# Reshaping a nanobody against a Paraburkholderia GFA family protein

Target, a GFA family protein from Paraburkholderia: MKFEALIDFSTGTGKCNCSYCGKLRLWLVQVQPQAFVLLWGEGDLTHYEGNNPLAHHPFCKHCGVHVFDRVDMPNATGYPYVNVNIMCIDDFDLNEALDAPISYANGLANDWGNPPRETRHL

Starting nanobody: EVQLVESGGGLVQPGGSLRLSCAASGVTSRILQTGWFRQAPGKGREFVATHWRVGGTDRTNYADSVKGRFTISRDNAGNSVYLQMNSLRAEDTAVYYCLFQILEGNNFWLISDYWGQGTQVTVSS

Structure prediction before any mutation:
């Protein structure tokens, strides 16, 4: 599977303690859908259906890696967005990613505006 | 508070042109993208055009039905977005809404869509 994306770490990155993100230890950067292109390997994807019907979690059926997700906005007229797992990006600048701010979310408490009490394990 | 003011709609003959404007005020957080959507009577709201920046480079995307006729642009100094509509057709008749997608408090997890009130475009002979 191979993708291309236009990445801008200055918009920030995200981590969450919800059961899905916390188990995978995801570190995400947001990409506009038009800036994300799946070049090949769509047939290698399978999907996890979580509790949120707006979040679509494809992962590689061969290695089990979560590469990206696609989130529909809550409103049917909302504009969707793509989150990319930073560690799945080939040739990214690690220092640029590390210098970007991290927004932590307390997804276990359904509190997306605030960090959880503890973030060191995320 | 974020407020969007749309203008530039009106009645125009087929083949004519209009320029829509959308001015945003109260924006204190990062704008992820801007765009235009439209809604014809009895139909759902449909995508027209978007604009965003990546690494200082402007990017745009258009619905197939408007490619080559419509141009989206943005004035960074005024937080305004524009839609230049050329070669208008009857099928372009709709209420046009601007969209600002904002990263609230620069928080990755808090994305809000703000919509204008709409401006009517009528293409009729």
């Amino acid at each position: 599977m191979k993708f291309e994306a236009l990445i801008d770490f200055s918009t920030g990155t995200g981590k969450c303690n919800c059961s899905y993100c916390g188990k995978l230890r995801l570190w995400l950067v947001q990409v506009q859908p038009q800036a994300f292109v799946l070049l090949w390997g769509e047939g290698d994807l399978t999907h996890y259906e979580g509790n949120n019907p707006l979040a679509h979690h494809p992962f590689c059926k061969h290695c089990g890696v979560h590469v990206f997700d696609r989130v529909d906005m809550p409103n049917a007229t909302g504009y969707p967005y793509v989150n990319v797992n930073i560690m799945c990006i080939d040739d990214f600048d690690l220092n640029e990613a590390l210098d970007a701010p991290i927004s932590y979310a307390n997804g276990l408490a359904n509190d997306w505006g605030n960090p959880p009490r503890e973030t060191r394990h995320l | 508070e974020v407020q969007l003011v749309e203008s530039g709609g009106g009645l125009v003959q087929p083949g004519g042109s209009l320029r829509l404007s959308c001015a945003a005020s109260g924006v204190t957080s990062r704008i992820l993208q801007t765009g235009w959507f439209r809604q014809a009577p009895g139909k759902g709201r449909e995508f027209v055009a978007t604009h965003w920046r990546v690494g200082g480079t402007d990017r745009t995307n258009y619905a197939d039905s408007v490619k080559g006729r419509f141009t989206i642009s943005r004035d960074n100094a005024g937080n305004s977005v524009y839609l230049q509509m050329n070669s208008l057709r009857a099928e372009d008749t709709a209420v046009y809404y601007c969209l600002f997608q904002i990263l609230e408090g620069n928080n990755f997890w808090l994305i809000s869509d703000y919509w204008g009130q709409g401006t009517q475009v009528t293409v009729s002979s």

The binder's CDR3 lays Phe108 and Trp109 against target strands around Gly14, Val29 and Ser103. CDR1 meets target Thr11 and Gln32, CDR2 reaches the target's Leu6–Asp8 loop, and framework residues lean on target Tyr79. Numbering is sequential along each chain and follows no antibody scheme.

Every complex here is a model, so the binding outcomes are predicted rather than measured.

## 1. Q33N and G55K

This mutant scores far above the starting nanobody and becomes the best design so far. Binder Lys55 keeps glycine's backbone hydrogen bond to target Asp8, while its side chain adds packing there and a salt bridge to target Glu96. The shorter binder Asn33 preserves contact with target Gln32 and Tyr79. A positive charge beside two acidic residues plausibly explains the gain, though neither swap is tested alone.

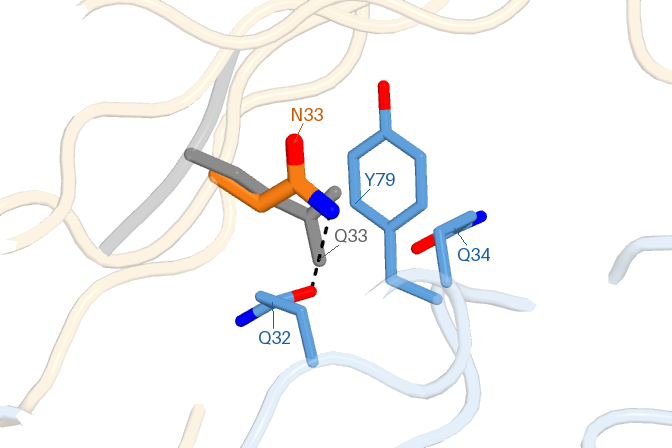
Q33N beside target Gln32, Gln34 and Tyr79, with the old side chain gray, the new one orange and target residues blue. Only one of the repeated predictions is pictured each time, with dashes for its possible hydrogen bonds; the discussion ignores those that don't recur across predictions.

## 2. N33D and L99Y

These swaps bring a large predicted loss. Binder Asp33 loses asparagine's hydrogen bond to target Gln32, perhaps because a carboxylate cannot donate one. Binder Leu99 rests against target Gly78 and Tyr79, whereas the bulkier Tyr99 finds no lasting partner here.

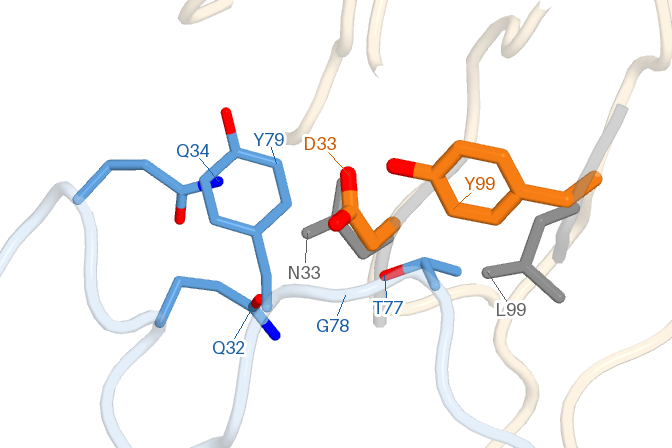
N33D and L99Y near target Gln32, Gln34, Gly78 and Tyr79.

## 3. T34K and G35E

The pair is computed to be unfavorable. Neither CDR1 position holds a contact with the target, before or after, yet binder Phe37 and Leu99 both lose their packing against target Tyr79. Two long, charged side chains may disturb the neighbors that form the interface.

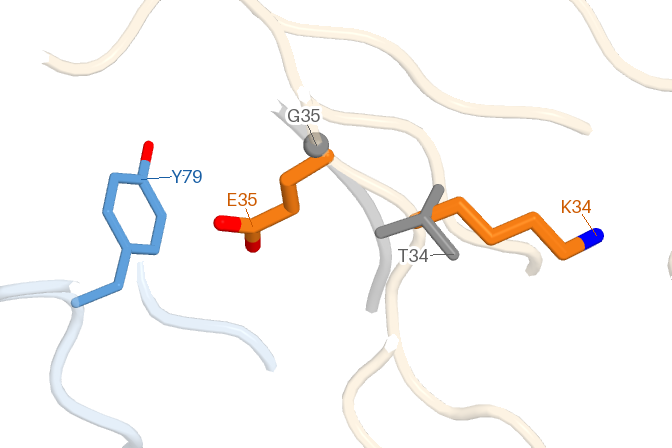
T34K and G35E with target Tyr79.

## 4. W109F and D113E

This mutant is a poorer predicted binder than the best design so far. Binder Phe109 covers much the same surface as tryptophan, but the hydrogen bonds to the target backbone at Lys15 and Ser103 disappear. Binder Glu113 retains aspartate's contacts with target Gly78 and Tyr79, so the missing indole, with its hydrogen-bond donor, is the likelier cause.

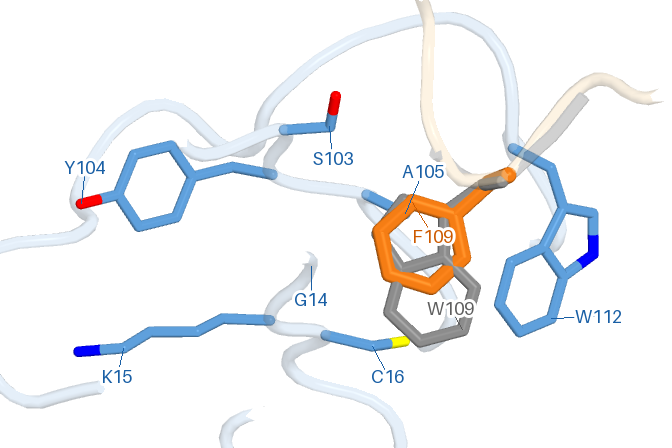
W109F among target Lys15, Cys16, Ser103 and Trp112.

## 5. F108M and L110D

Together these swaps are expected to hurt greatly. The mutant cannot be placed reliably on the target, so only the old contacts offer clues. Binder Phe108 spans a patch including target Thr13, Leu28 and Val29, while binder Leu110 lies against target Trp112 and Gly113. A flexible methionine and a charged aspartate probably replace that nonpolar packing poorly.

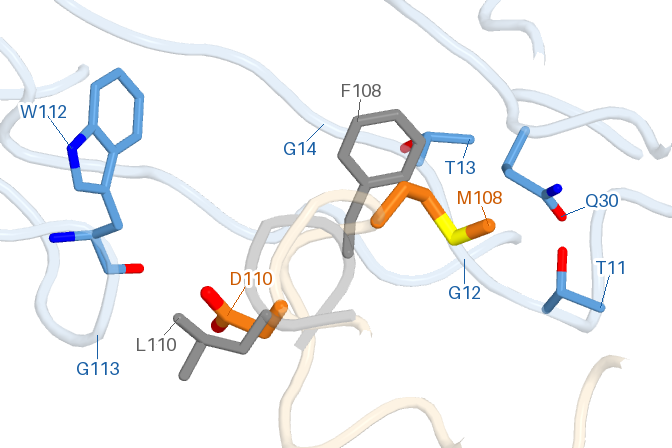
F108M and L110D, overlaid on the earlier design's pose, near target Thr13, Gln30 and Trp112.

## 6. L32Y and L99Y

The result is a predicted loss. Binder Tyr32 trades leucine's contact with target Thr11 for packing against target Gln30, Gln32 and Tyr81, plus new hydrogen bonds. Meanwhile, binder Tyr99 keeps target Tyr79 but loses Gly78, and binder Arg30 loses its hydrogen bond to target Ser10. New contacts evidently need not repay what is disturbed around them.

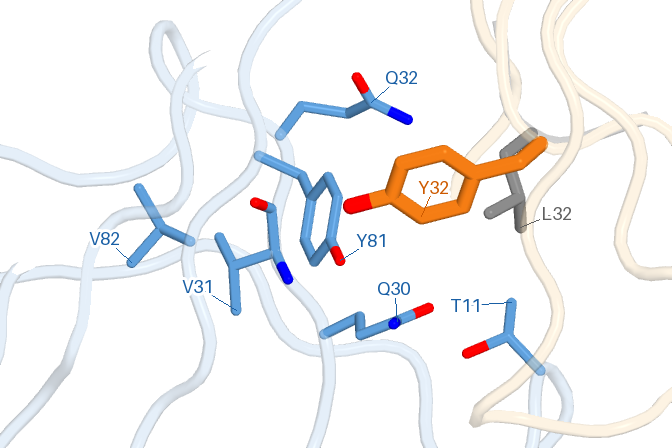
L32Y with target Thr11, Gln30, Gln32 and Tyr81.

## 7. T50M and W109R

This mutant scores far below the best design so far, and its modeled position is uncertain. Binder Thr50 only grazes the target, whereas binder Trp109 nestles among target Lys15, Ser103 and Trp112. Exchanging that broad ring for a flexible, charged arginine is the more likely problem, although methionine may contribute.

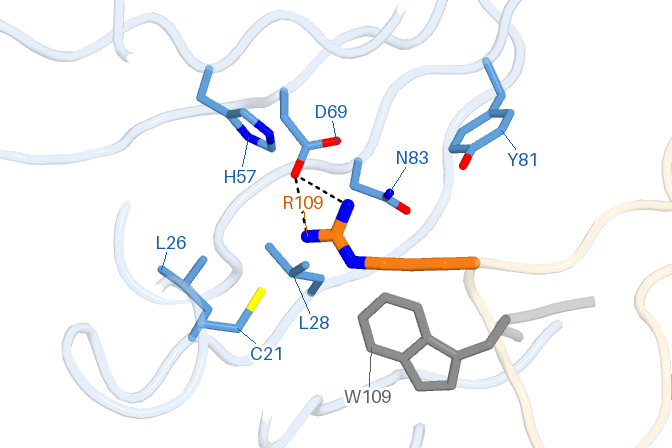
W109R with target Cys21, Leu28, Tyr81 and Asn83.

## 8. L32Y and I111T

The combination is expected to hurt. Binder Tyr32 makes the same contacts as in mutant 6, and binder Arg30 again loses its bond to target Ser10. Binder Thr111 still touches target Tyr81, though it offers less nonpolar surface than isoleucine. The repeated pattern suggests that tyrosine at 32 unsettles CDR1, without proving it.

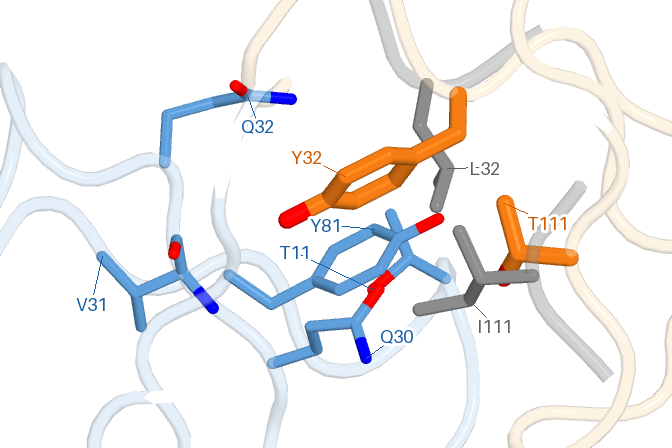
L32Y and I111T near target Thr11, Gln30, Gln32 and Tyr81.

## 9. N33Q and W52F

These swaps are computed to be unfavorable. Restored binder Gln33 bonds to target Gln32 but lacks asparagine's packing against Gln32 and Tyr79. Binder Phe52 keeps tryptophan's target partners, Gln32 and Gln34, and adds Ala35. Either the longer amide or the smaller ring could be responsible.

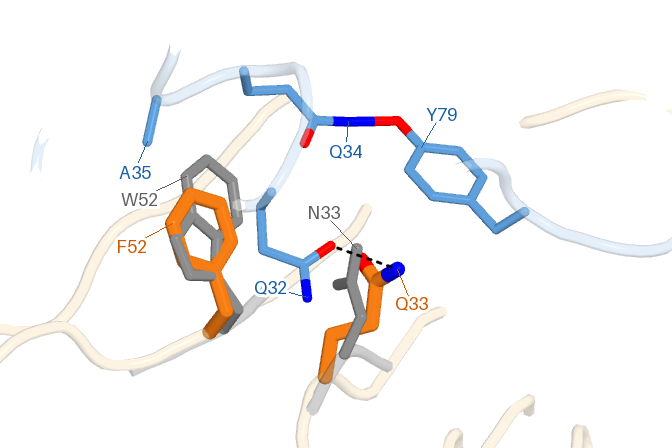
N33Q and W52F beside target Gln32, Gln34, Ala35 and Tyr79.

## 10. T34A and V54Y

This pair gives a predicted gain, and both swaps join the best design so far. Binder Val54 touches only target Leu6, while Tyr54 extends along Leu6, Ile7 and Asp8 and hydrogen-bonds to the Ile7 backbone. A flat ring with a polar tip seems well suited to this partly hydrophobic, partly polar loop. Binder Ala34 makes no lasting target contact, though it could act indirectly.

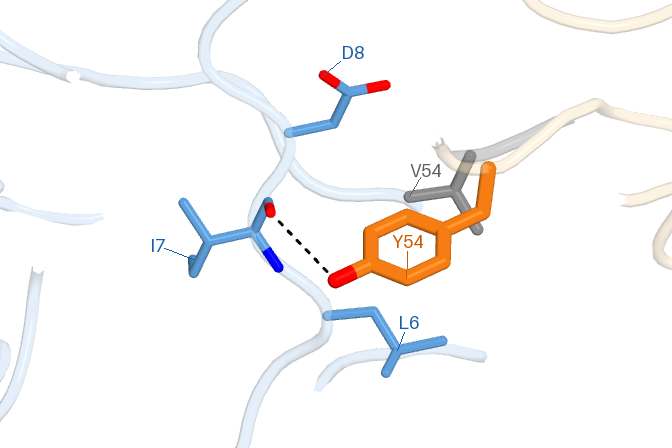
V54Y along target Leu6, Ile7 and Asp8.

## 11. F108H and L110F

This mutant is a much poorer predicted binder, with no trustworthy placement on the target. Histidine makes binder position 108 more polar, which may suit target Leu28 and Val29 badly. Phenylalanine at binder position 110 may be too bulky beside target Trp112. Both ideas rest on the old contacts alone.

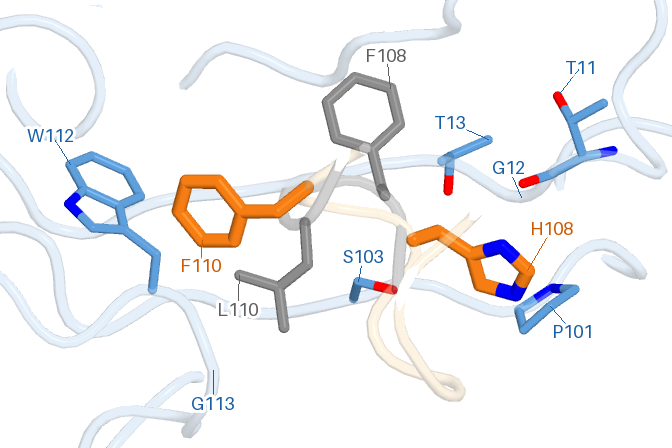
F108H and L110F, overlaid on the earlier design's pose, near target Thr13, Ser103 and Trp112.

## 12. K55R and F108L

A large predicted loss follows these swaps. Binder Arg55 preserves the salt bridge to target Glu96, although its hydrogen bond shifts from target Asp8 to the Ile7 backbone. Binder Leu108 keeps target Thr13, Val29 and Gln30 but gives up Gly14, Leu28, Asn83 and the backbone bond to Ser103. This patch appears to need phenylalanine's breadth as well as its hydrophobicity.

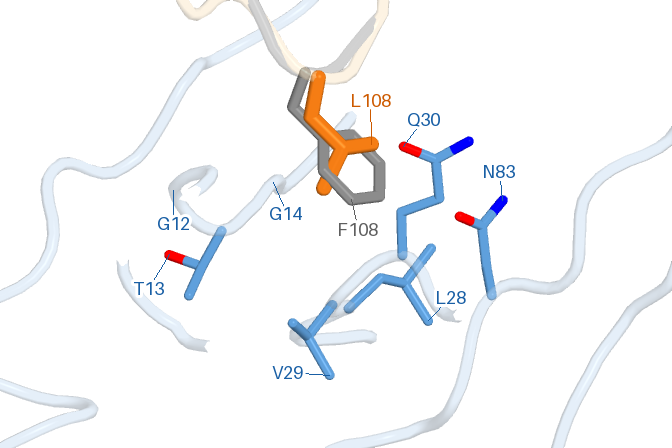
F108L among target Thr13, Gly14, Leu28, Val29 and Asn83.

## 13. Y54V and L110G

The pair is computed to be strongly unfavorable. Binder Val54 retreats to target Leu6, surrendering tyrosine's contacts with Ile7 and Asp8. Binder Gly110 has no side chain to cover target Trp112 and Gly113, and may also loosen CDR3. Packing is thus stripped from two separate parts of the interface.

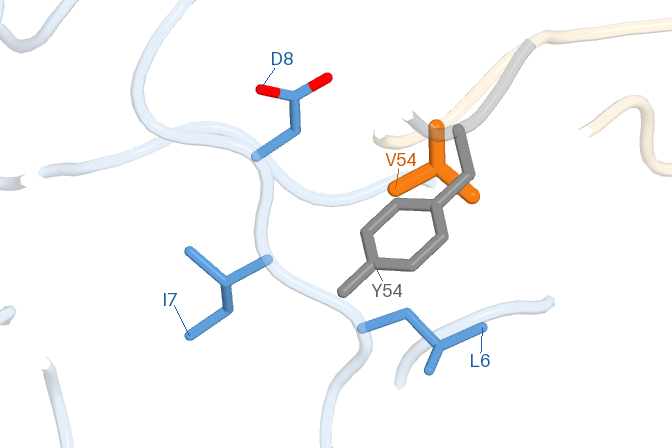
Y54V beside target Leu6, Ile7 and Asp8.

## 14. W109F and I111T

This mutant scores below the best design so far. As in mutant 4, binder Phe109 keeps its packing but lacks the hydrogen bonds to target Lys15 and Ser103. Binder Thr111 this time loses touch with target Tyr81, so both swaps may carry a cost.

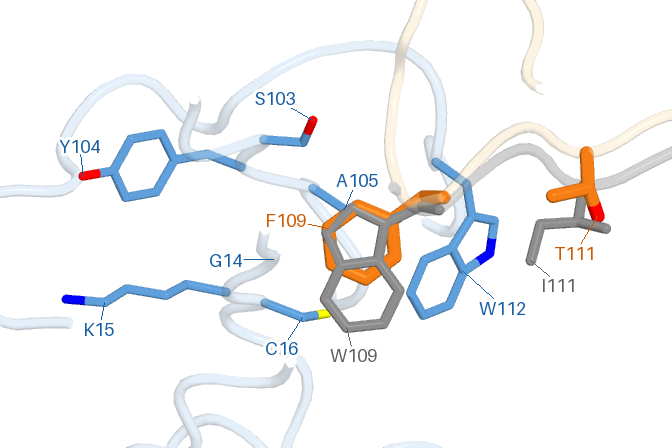
W109F and I111T with target Lys15, Ser103 and Trp112.

## 15. Y54V and W109F

These swaps are expected to hurt substantially. Binder Val54 loses the hydrogen bond to the target's Ile7 backbone, and binder Phe109 loses those to target Lys15 and Ser103. The predicted loss is larger than in the other W109F mutants, which supports a real contribution from binder Tyr54.

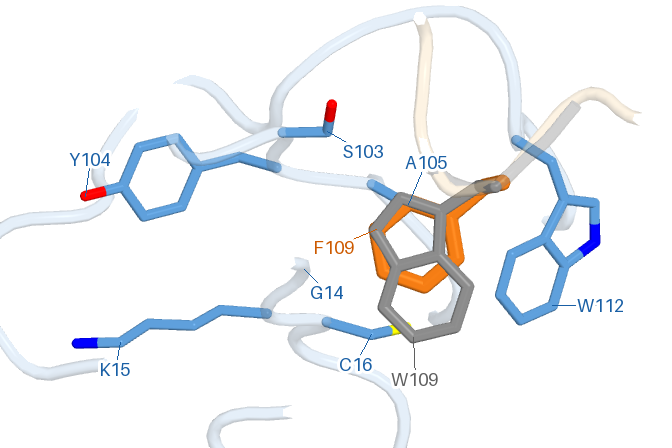
W109F against target Gly14, Lys15, Ser103 and Trp112.

## 16. R30I and D113N

The combination is computed to be favorable, and both swaps are kept. Binder Ile30 still rests on target Thr11 but gives up arginine's salt bridge to target Asp8 and hydrogen bond to Ser10. Binder Asn113 matches aspartate's packing against target Gly78 and its bond to the Tyr79 backbone. The contacts do not explain the gain. One possibility is that neutral side chains shed water more cheaply on binding.

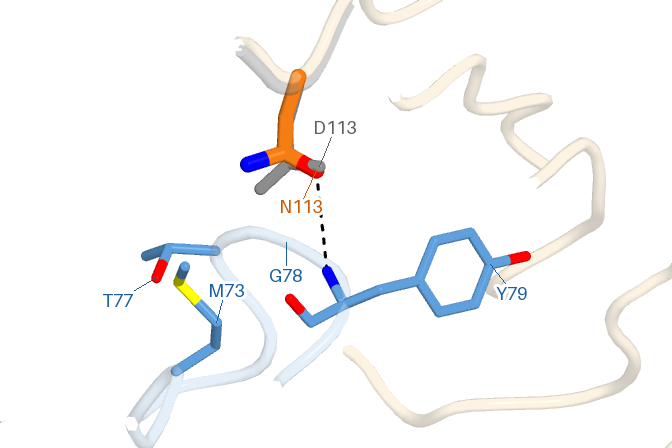
D113N near target Met73, Thr77, Gly78 and Tyr79.

## The resulting design

Mutant 16 is the best overall and a far better predicted binder than the start, with a confidently modeled interface. It carries R30I, Q33N, T34A, V54Y, G55K and D113N.

Final sequence: EVQLVESGGGLVQPGGSLRLSCAASGVTSIILNAGWFRQAPGKGREFVATHWRYKGTDRTNYADSVKGRFTISRDNAGNSVYLQMNSLRAEDTAVYYCLFQILEGNNFWLISNYWGQGTQVTVSS

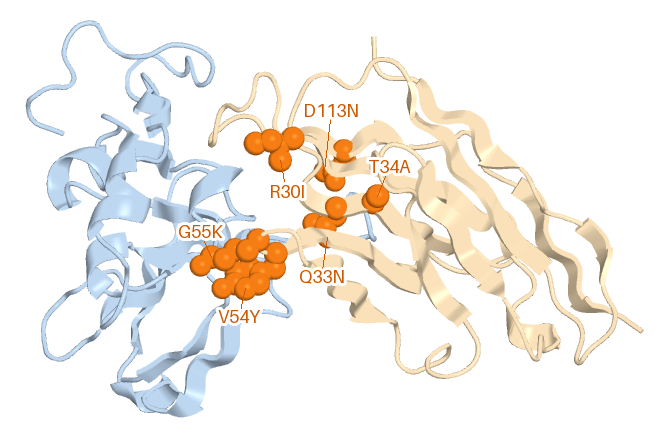
The whole final complex, with the target pale blue, the binder pale orange and side chains that differ from the start as orange spheres.

## What this target wants from a binder

Because the swaps come in pairs, preferences at single positions are inferences.

The predictions favor an aromatic, hydrophobic CDR3 core. Binder Phe108 supplies a broad ring for the patch around target Leu28, Trp109 combines packing with hydrogen bonds to the target backbone, and Leu110 and Ile111 cover target Trp112 and Tyr81, respectively.

In CDR2, they favor tyrosine at 54 along the target's Leu6–Asp8 loop and lysine at 55 facing target Glu96. Elsewhere they favor a short, neutral amide at 33 for target Gln32 and leucine at 99 beside target Tyr79. The uncharged binder pair Ile30 and Asn113 also scores above its charged predecessor.

The models argue against shrinking the CDR3 core or adding charge to it, placing tyrosine at binder positions 32 or 99, and putting long, charged side chains at 34 and 35 together.